# Designing an antibody Fv against a PTS EIIA type-4 domain protein

The target is a PTS EIIA type-4 domain-containing protein from the Terrabacteria group.

Target sequence: MSQVLIATHSTLAEGFASAIRFFKADADNVHFLNGYVATTEFERELREALEALPAGGPVVVCTDIPGGSVNQVAMRLAGEYGFLLVSGINMPLLLELAFEDDPTYETLAQTVASARAQLMLPLADIPAPEEPSAEEEGDEDEEEL

Starting heavy (HC) and light (LC) variable domains, each numbered sequentially: VH: QVQLQESGPGLVAPSQSLSITCTVSGFSLSLHHMNWVRQPPGKGLEWLGMIDIKGTTSYNSALKSRLSISKDNSKSQVFLKMNSLHTDDTARYYCARLRLNHLAYWGQGTTLTVSS VL: DIVLTQSPASLSASVGETVTITCRASGNISDVLAWYQQKQGKSPQLLVYYAFLLADGVPSRFSGSGSGTQYSLKINSLQPDDFGSYYCQHAKDGILTFGGGTKLEIK

Computed backbone of the complex, before any changes:
């Protein structure tokens, strides 16, 4: 089983973990670290959280802001501990990671691409129905609303 | 200065029981998973089991019926017990600290000889 | 249950040569693989983790490679201090597994 550790500034990580468990009640592989809440010693807290993860599977660390202080610490520790690292996270990404047993950088590239596409403007990014000659009158009923 | 030191009886008769202690310093057992590994003379490494930070154990399936791992966080000690010893249990016994999925810190080991 | 098969079981080489040791897994291990060096009479020491990353203090003439089920440890420009035994190791679901080892001897 893979382990997913969400690490953020403030309690955002806990919020993400809570939301994931709403959709996957048995998400025991999802962990969180609320950075800069209990202490200012984020690197020590991240080391302790990593050491506490269940053994026997790939580890993916997910950070909030690319290049932010949490992400910078995680980048250094990835070289020391050997885990996969993703930043700029959203719910579609985290839900896919929670269900993935065998992540690699190759599979993560696909997951990130899919999740990036789901950051969208629903009212602008959903194309208007194409207007056919005679056969689009059904769609016009929705437009009268 | 992470240190791990194993201690045990050295020589034990067949059919008896073994107890080996790993004493650690420079870190807390409440924060790190601990493992036991053995190596028979001239042979490879064999993983025996692990105890996690919560005290939950996992074991090598071939040896599980004879093994028990426990710890005392306040004494900084991890214990390996093995029952029904055979001469094939003659080996060097190591404790080691896990980092994610690999053993980054090892003790020097203690030798157990099982002989009549 | 993952089984790790190392090859060769033993190997002789001269100082200055380059050698490659392999570790084959019975199933996909997702790069969760470590390499250890054990010198005669000493405890094992971590060389490589997560298939590719060098442990602190390990010379860059050591390198790990591979994917899926096939992994290798390469040692460039062998030094006298490199002779000993080498082990691969995998972890899955709280279980650790070692390969059978490769003994590297001076020719």
């Amino acid at each position: 089983m893979s382990q997913v550790l969400i690490a953020t500034h403030s309690t955002l990580a806990e919020g993400f973990a809570s939301a994931i468990r709403f959709f996957k009640a048995d998400a025991d592989n999802v962990h969180f670290l609320n950075g800069y809440v209990a202490t200012t010693e984020f690197e020590r807290e991240l080391r302790e959280a990593l050491e506490a993860l269940p053994a026997g599977g790939p580890v993916v660390v997910c950070t909030d802001i690319p290049g932010g202080s949490v992400n910078q610490v995680a980048m250094r520790l990835a070289g020391e501990y050997g885990f996969l690292l993703v930043s700029g996270i959203n719910m579609p990404l985290l839900l896919e990671l929670a269900f993935e047993d065998d992540p690699t950088y190759e599979t993560l590239a696909q997951t990130v691409a899919s999740a990036r596409a789901q950051l969208m403007l629903p009212l602008a990014d959903i194309p208007a129905p194409e207007e056919p000659s005679a056969e689009e009158e059904g769609d016009e009923d929705e437009e009268e609303l | 200065q992470v240190q791990l030191q194993e201690s045990g009886p050295g020589l034990v008769a067949p059919s008896q029981s073994l107890s080996i202690t790993c004493t650690v310093s420079g870190f807390s057992l409440s924060l790190h998973h601990m493992n036991w590994v053995r190596q028979p003379p001239g042979k490879g490494l064999e993983w025996l089991g692990m105890i996690d930070i919560k005290g939950t154990t996992s074991y090598n399936s071939a040896l599980k019926s004879r093994l028990s791992i426990s710890k005392d966080n306040s004494k900084s000690q991890v214990f390996l017990k093995m029952n029904s010893l055979h001469t094939d249990d003659t080996a060097r016994y190591y404790c080691a600290r896990l980092r994610l999925n690999h053993l980054a810190y090892w003790g020097q080991g203690t030798t157990l000889t099982v002989s009549s | 249950d993952i089984v790790l098969t190392q090859s060769p079981a033993s190997l002789s080489a001269s100082v200055g040569e380059t050698v490659t040791i392999t570790c084959r897994a019975s199933g996909n291990i997702s790069d969760v693989l470590a390499w250890y060096q054990q010198k005669q009479g000493k405890s094992p020491q971590l060389l490589v983790y997560y298939a590719f990353l060098l442990a602190d203090g390990v010379p860059s003439r050591f390198s790990g490679s591979g994917s899926g089920t096939q992994y290798s440890l390469k040692i460039n420009s062998l030094q006298p201090d490199d002779f000993g035994s080498y082990y691969c190791q995998h972890a899955k679901d709280g279980i650790l597994t070692f390969g059978g080892g490769t003994k590297l001897e001076i020719k």

All structures and effects on binding described here are computed predictions, not measurements.

## Aspartate in place of LC Gly94

The first variant has aspartate in place of LC Gly94, in CDR-L3, and its predicted binding is much weaker than that of the starting design.

The glycine forms a backbone-to-backbone hydrogen bond with Ala55, in a target loop. With aspartate, the complex cannot be modelled reliably, so the new contacts are unknown. Glycine lets two backbones approach closely and allows conformations that other residues resist, and a charged side chain may interfere with either property. The starting design remains the running best.

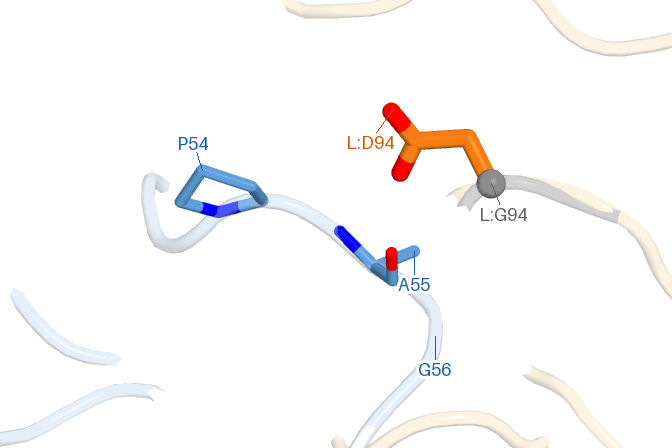
Aspartate in place of LC Gly94, laid onto the earlier pose near target Pro54, Ala55 and Gly56, with the old residue gray, the new one orange and the target blue. Dashes in these pictures mark polar contacts in a single prediction; the text follows the consensus of the predictions, so the two can differ.

## Lysine in place of LC Asp93

Putting lysine in place of LC Asp93, the neighboring residue, greatly weakens predicted binding.

The aspartate hydrogen-bonds to the backbone of target Met1, while its own backbone pairs with target Gly56. The lysine variant has no dependable placement on the target. A carboxylate accepts hydrogen bonds and suits the positive amino terminus of a chain, whereas lysine is a longer, positively charged donor. That reversal plausibly explains the loss, and Asp93 stays.

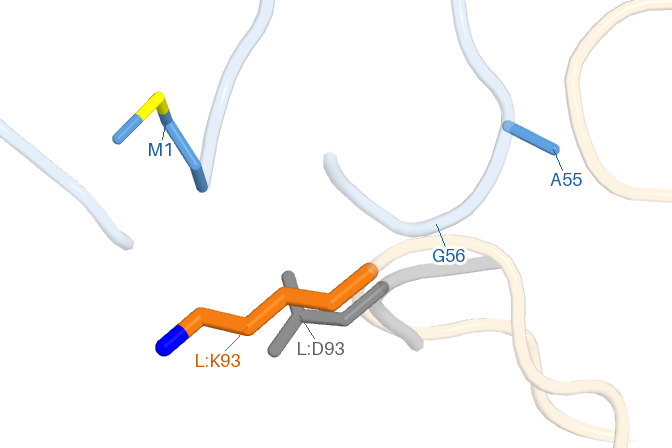
Lysine in place of LC Asp93, with target Met1, Ala55 and Gly56.

## Phenylalanine in place of LC Leu53

With phenylalanine in place of LC Leu53, in CDR-L2, predicted binding is stronger.

The leucine only grazes target Ala78, Gly79 and Gly82, around the end of a helix. Phenylalanine packs against Gly79 and reaches target Tyr105. Glycine leaves the backbone exposed, offering a surface on which a flat ring can rest, and this closer fit probably outweighs the accompanying loss of packing between HC Leu98 and target Ala55. The variant becomes the running best.

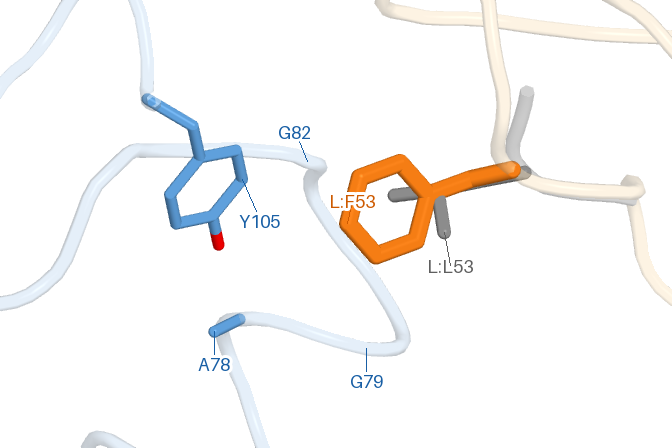
Phenylalanine in place of LC Leu53, with target Ala78, Gly79, Gly82 and Tyr105.

## Arginine in place of HC Leu100

This variant carries arginine in place of HC Leu100, in CDR-H3. Predicted binding is far weaker than for the running best.

The leucine nestles among target Leu50, Val59, Tyr81 and Phe83, a hydrophobic cluster assembled from helix, strand and loop. With arginine, the prediction no longer settles on a credible complex. Burying a charge means stripping away its water, and these side chains offer no opposite charge in return. The leucine, which looks like an anchor for the interface, is kept.

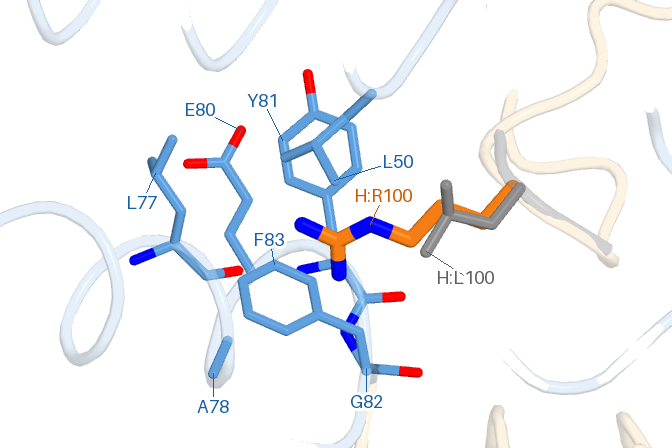
Arginine in place of HC Leu100, laid onto the earlier pose among target Leu50, Leu77, Ala78, Glu80, Tyr81, Gly82 and Phe83.

## Tyrosine in place of LC Lys92

Predicted binding becomes stronger with tyrosine in place of LC Lys92, in CDR-L3.

The lysine makes only glancing contact with target Gly56, and the tyrosine brushes both Gly56 and Met1. So small a difference in contacts does not explain the gain. Removing a positive charge near the target's amino terminus might help, as might steadying the CDR loop, but both ideas are conjecture. Tyr92 joins LC Phe53 in the running best.

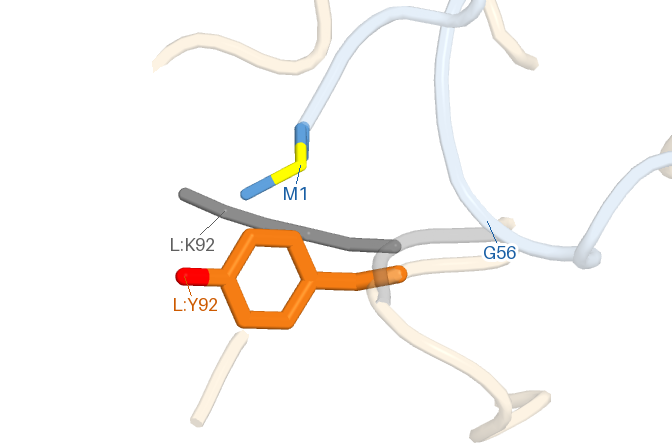
Tyrosine in place of LC Lys92, with target Met1 and Gly56.

## Lysine in place of LC Ser30

Lysine in place of LC Ser30, in CDR-L1, gives much weaker predicted binding.

The serine lies against Asp102, in a target loop, and hydrogen-bonds to it. Lysine might seem a natural partner for an aspartate, yet the variant yields no trustworthy binding arrangement. A salt bridge needs suitable geometry as well as opposite charges, and where a short hydroxyl already reaches its partner, lysine may simply be too long. The running best keeps serine.

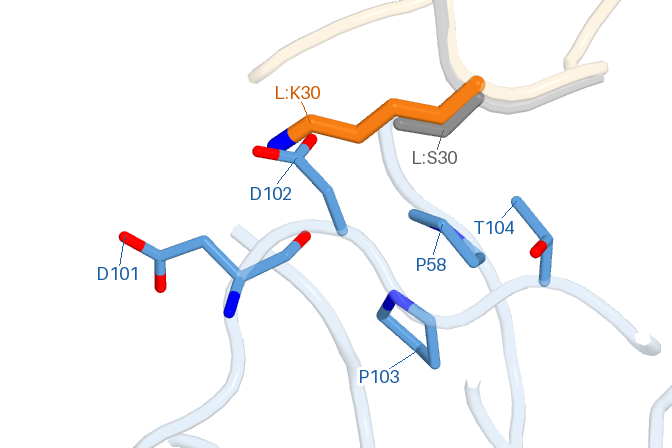
Lysine in place of LC Ser30, laid onto the earlier pose near target Pro58, Asp101, Asp102, Pro103 and Thr104.

## Tyrosine in place of HC Ile53

The next mutation is tyrosine in place of HC Ile53, in CDR-H2, and predicted binding weakens sharply.

Isoleucine rests on Ala52 of a target helix, a simple match between nonpolar side chains. The position of the tyrosine variant on the target is too uncertain to interpret. One possibility is that a long, rigid ring cannot fit where the compact isoleucine already makes contact. The mutation is dropped.

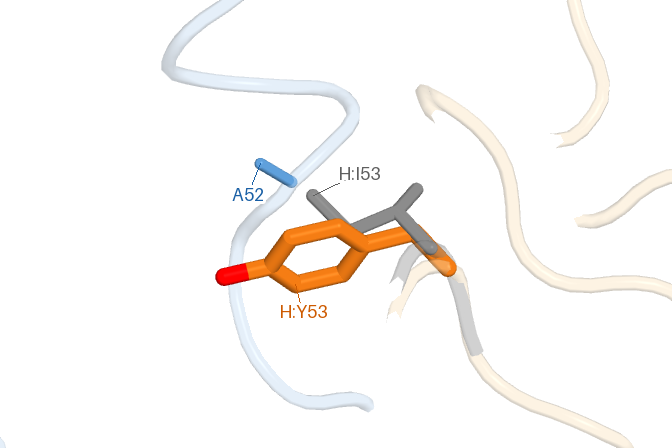
Tyrosine in place of HC Ile53, with target Ala52.

## Tryptophan in place of HC Leu31

A variant with tryptophan in place of HC Leu31, in CDR-H1, is predicted to bind much more weakly.

Leucine packs against Glu48 on the same target helix. Tryptophan leaves the model without a reliable complex, so any explanation is tentative: its large indole may crowd the helix or distort the CDR loop. Leu31 is retained.

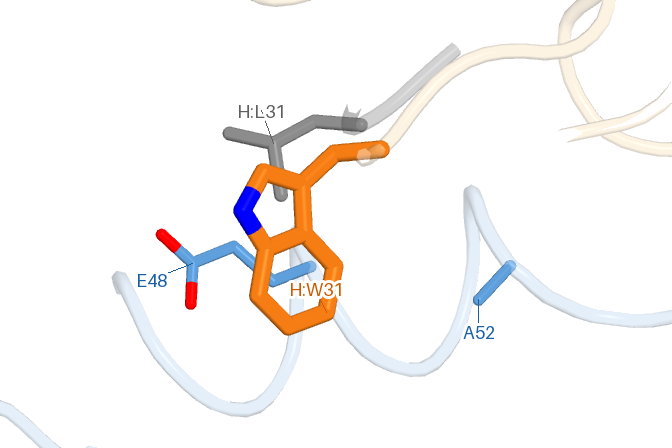
Tryptophan in place of HC Leu31, with target Glu48 and Ala52.

## Glycine in place of HC Arg99

With glycine in place of HC Arg99, in CDR-H3, predicted binding is far weaker.

The arginine forms salt bridges with target Glu51 and Glu80 and packs against Tyr81, although it also lies near the like-charged target Arg47. Glycine retains only a faint contact with Tyr81. Across the interface, LC Asp93 loses its hydrogen bonds to target Met1 and Gly56. Removing the side chain sacrifices charge pairing and packing together, and may also loosen CDR-H3, so the loss cannot be assigned to charge alone. The running best is unchanged.

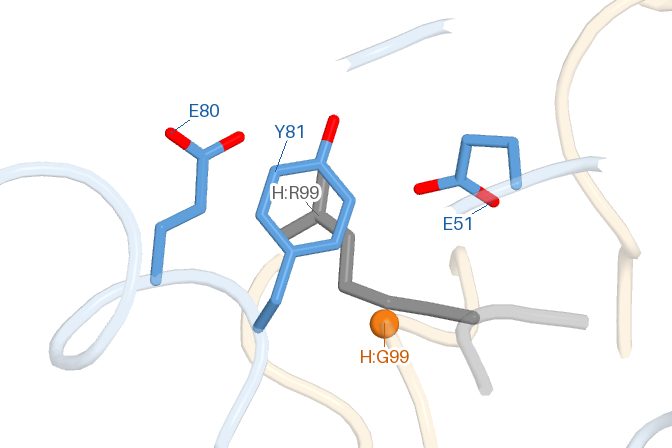
Glycine in place of HC Arg99, with target Glu51, Glu80 and Tyr81.

## Lysine in place of HC Arg99

At the same position, lysine in place of HC Arg99 makes predicted binding stronger.

Lysine keeps the salt bridge to target Glu80 and packs against both Glu80 and Tyr81. It gives up the bridge to Glu51, but the close approach to target Arg47 disappears too. Read alongside the glycine variant, this suggests that the site favors a long, positive side chain, and that avoiding a nearby like charge can be worth more than an extra salt bridge. Lys99 enters the running best, together with LC Phe53 and LC Tyr92.

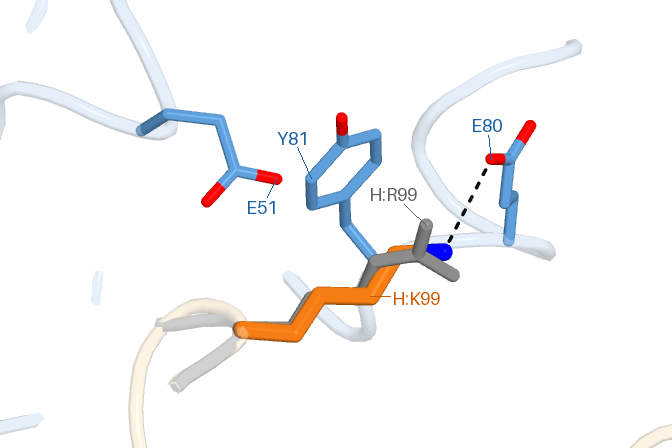
Lysine in place of HC Arg99, with target Glu51, Glu80 and Tyr81.

## Threonine in place of HC Leu31

Predicted binding is much weaker when the running best is given threonine in place of HC Leu31.

In the current model, leucine makes only light contact with target Glu48 and Glu51, and threonine just skims Glu51. The neighboring HC His32 loses its hydrogen bond to Glu51, while LC Val32 gains packing against target Gly57. Since both the larger tryptophan and the smaller threonine fare poorly, leucine may matter for holding CDR-H1 in position more than its own contacts suggest. It stays in the design.

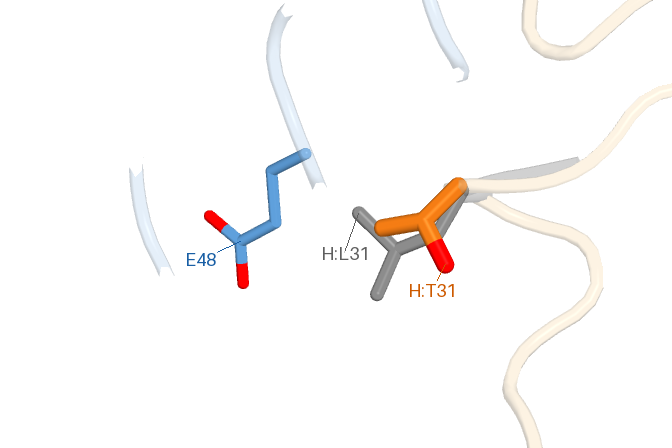
Threonine in place of HC Leu31, with target Glu48.

## Serine in place of HC Leu98

Serine in place of HC Leu98, in CDR-H3, weakens predicted binding by a wide margin.

In the running best, this leucine is again packed against target Ala55. Serine loses that contact and is left only grazing target Glu51. LC Phe53 also loses its packing on target Gly79, although LC Val32 gains contact with target Gly57. A small polar residue probably leaves a gap where leucine supplies nonpolar bulk, allowing the interface to shift. The mutation is not carried forward.

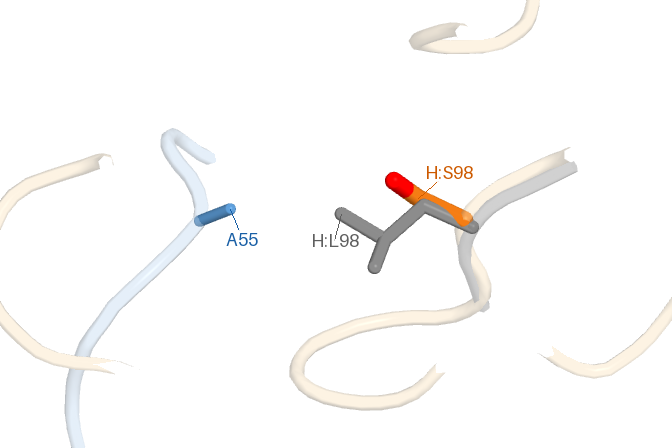
Serine in place of HC Leu98, with target Ala55.

## Glutamine in place of HC Leu98

With glutamine in place of HC Leu98, predicted binding is weaker, though the drop is smaller than with serine.

Glutamine sits loosely beside target Glu51, Ala55 and Gly56, and the surrounding contacts rearrange. HC His33 moves its packing from target Ala52 to Ala55, HC Met50 loses Ala55, and HC Asn101 loses its hydrogen bond to the target's Gly56 backbone. New packing of HC His102 on target Tyr81 and LC Asp31 on target Thr104 does not compensate. Glutamine is closer to leucine in size than serine is, but still polar, which suggests that both volume and hydrophobicity count. Leu98 remains.

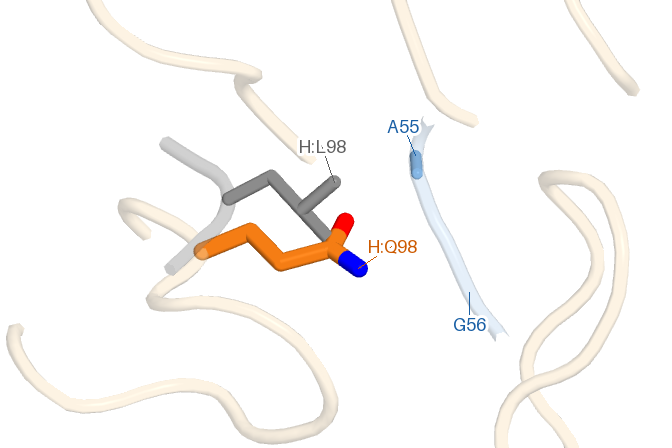
Glutamine in place of HC Leu98, with target Ala55 and Gly56.

## Valine in place of LC Tyr50

Valine in place of LC Tyr50, in CDR-L2, leads to weaker predicted binding.

The tyrosine spans target Gly82 and Leu84, where a loop runs into a strand. Valine still packs on Gly82 but falls short of Leu84, and HC Leu100 loses contact with target Phe83. The ring's reach seems to cover this surface and help seat the nearby hydrophobic anchor. The running best keeps tyrosine.

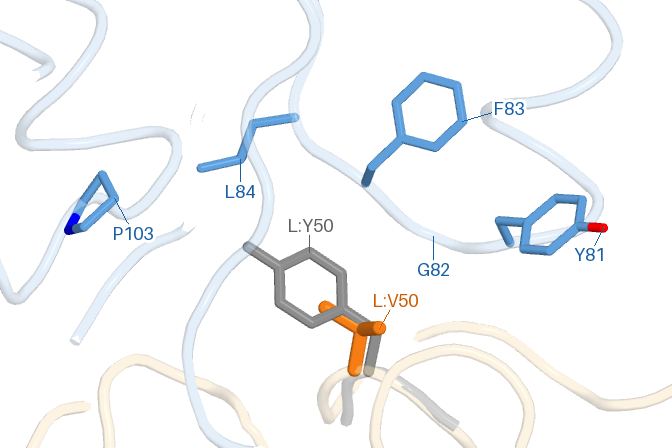
Valine in place of LC Tyr50, with target Tyr81, Gly82, Phe83, Leu84 and Pro103.

## The final design

The best design overall has phenylalanine in place of LC Leu53, tyrosine in place of LC Lys92 and lysine in place of HC Arg99. Its predicted binding is much stronger than that of the starting design, and its interface is modelled with confidence.

Final sequences: VH: QVQLQESGPGLVAPSQSLSITCTVSGFSLSLHHMNWVRQPPGKGLEWLGMIDIKGTTSYNSALKSRLSISKDNSKSQVFLKMNSLHTDDTARYYCARLKLNHLAYWGQGTTLTVSS VL: DIVLTQSPASLSASVGETVTITCRASGNISDVLAWYQQKQGKSPQLLVYYAFFLADGVPSRFSGSGSGTQYSLKINSLQPDDFGSYYCQHAYDGILTFGGGTKLEIK

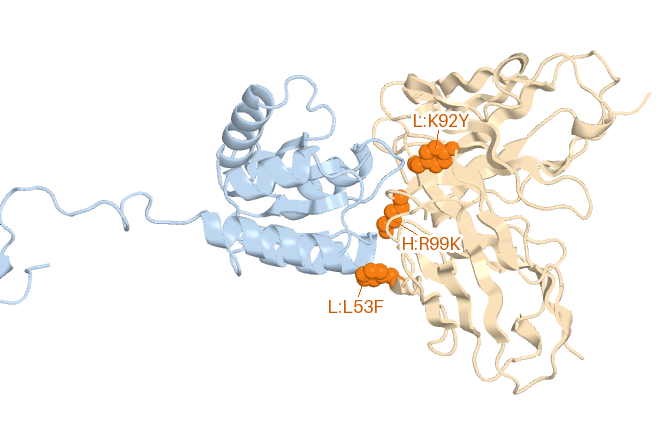
The whole final complex, with the target pale blue, the binder pale orange and the side chains that differ from the start as orange spheres.

## What this target wants from a binder

The predictions favor a hydrophobic anchor, HC Leu100, among target Leu50, Val59, Tyr81 and Phe83. Beside it, they favor nonpolar bulk at HC 98 against target Ala55, and lysine at HC 99 to pair with target Glu80 while staying clear of Arg47.

Aromatic residues suit the target surface from Gly79 to Leu84, covered by LC Tyr49, Tyr50 and Phe53. Tyrosine is also preferred at LC 92, for reasons that remain unclear. Along the target helix bearing Glu48, Glu51 and Ala52, medium-sized aliphatic residues do best at HC 31 and HC 53, with HC His32 and His33 providing hydrogen bonds.

The target's loops call for close hydrogen bonding: LC Asp93, LC Gly94 and HC Asn101 meet the backbone from Ala55 to Gly57, LC Asp93 also meets Met1, and LC Ser30 meets Asp102.

The predictions argue against a charge in the hydrophobic cluster, lysine at LC 30 or LC 93, aspartate at LC 94, and large rings at HC 31 or HC 53. They also disfavor small replacements at HC 31, HC 99 and LC 50, and polar ones at HC 98, all of which come with contacts lost elsewhere in the interface.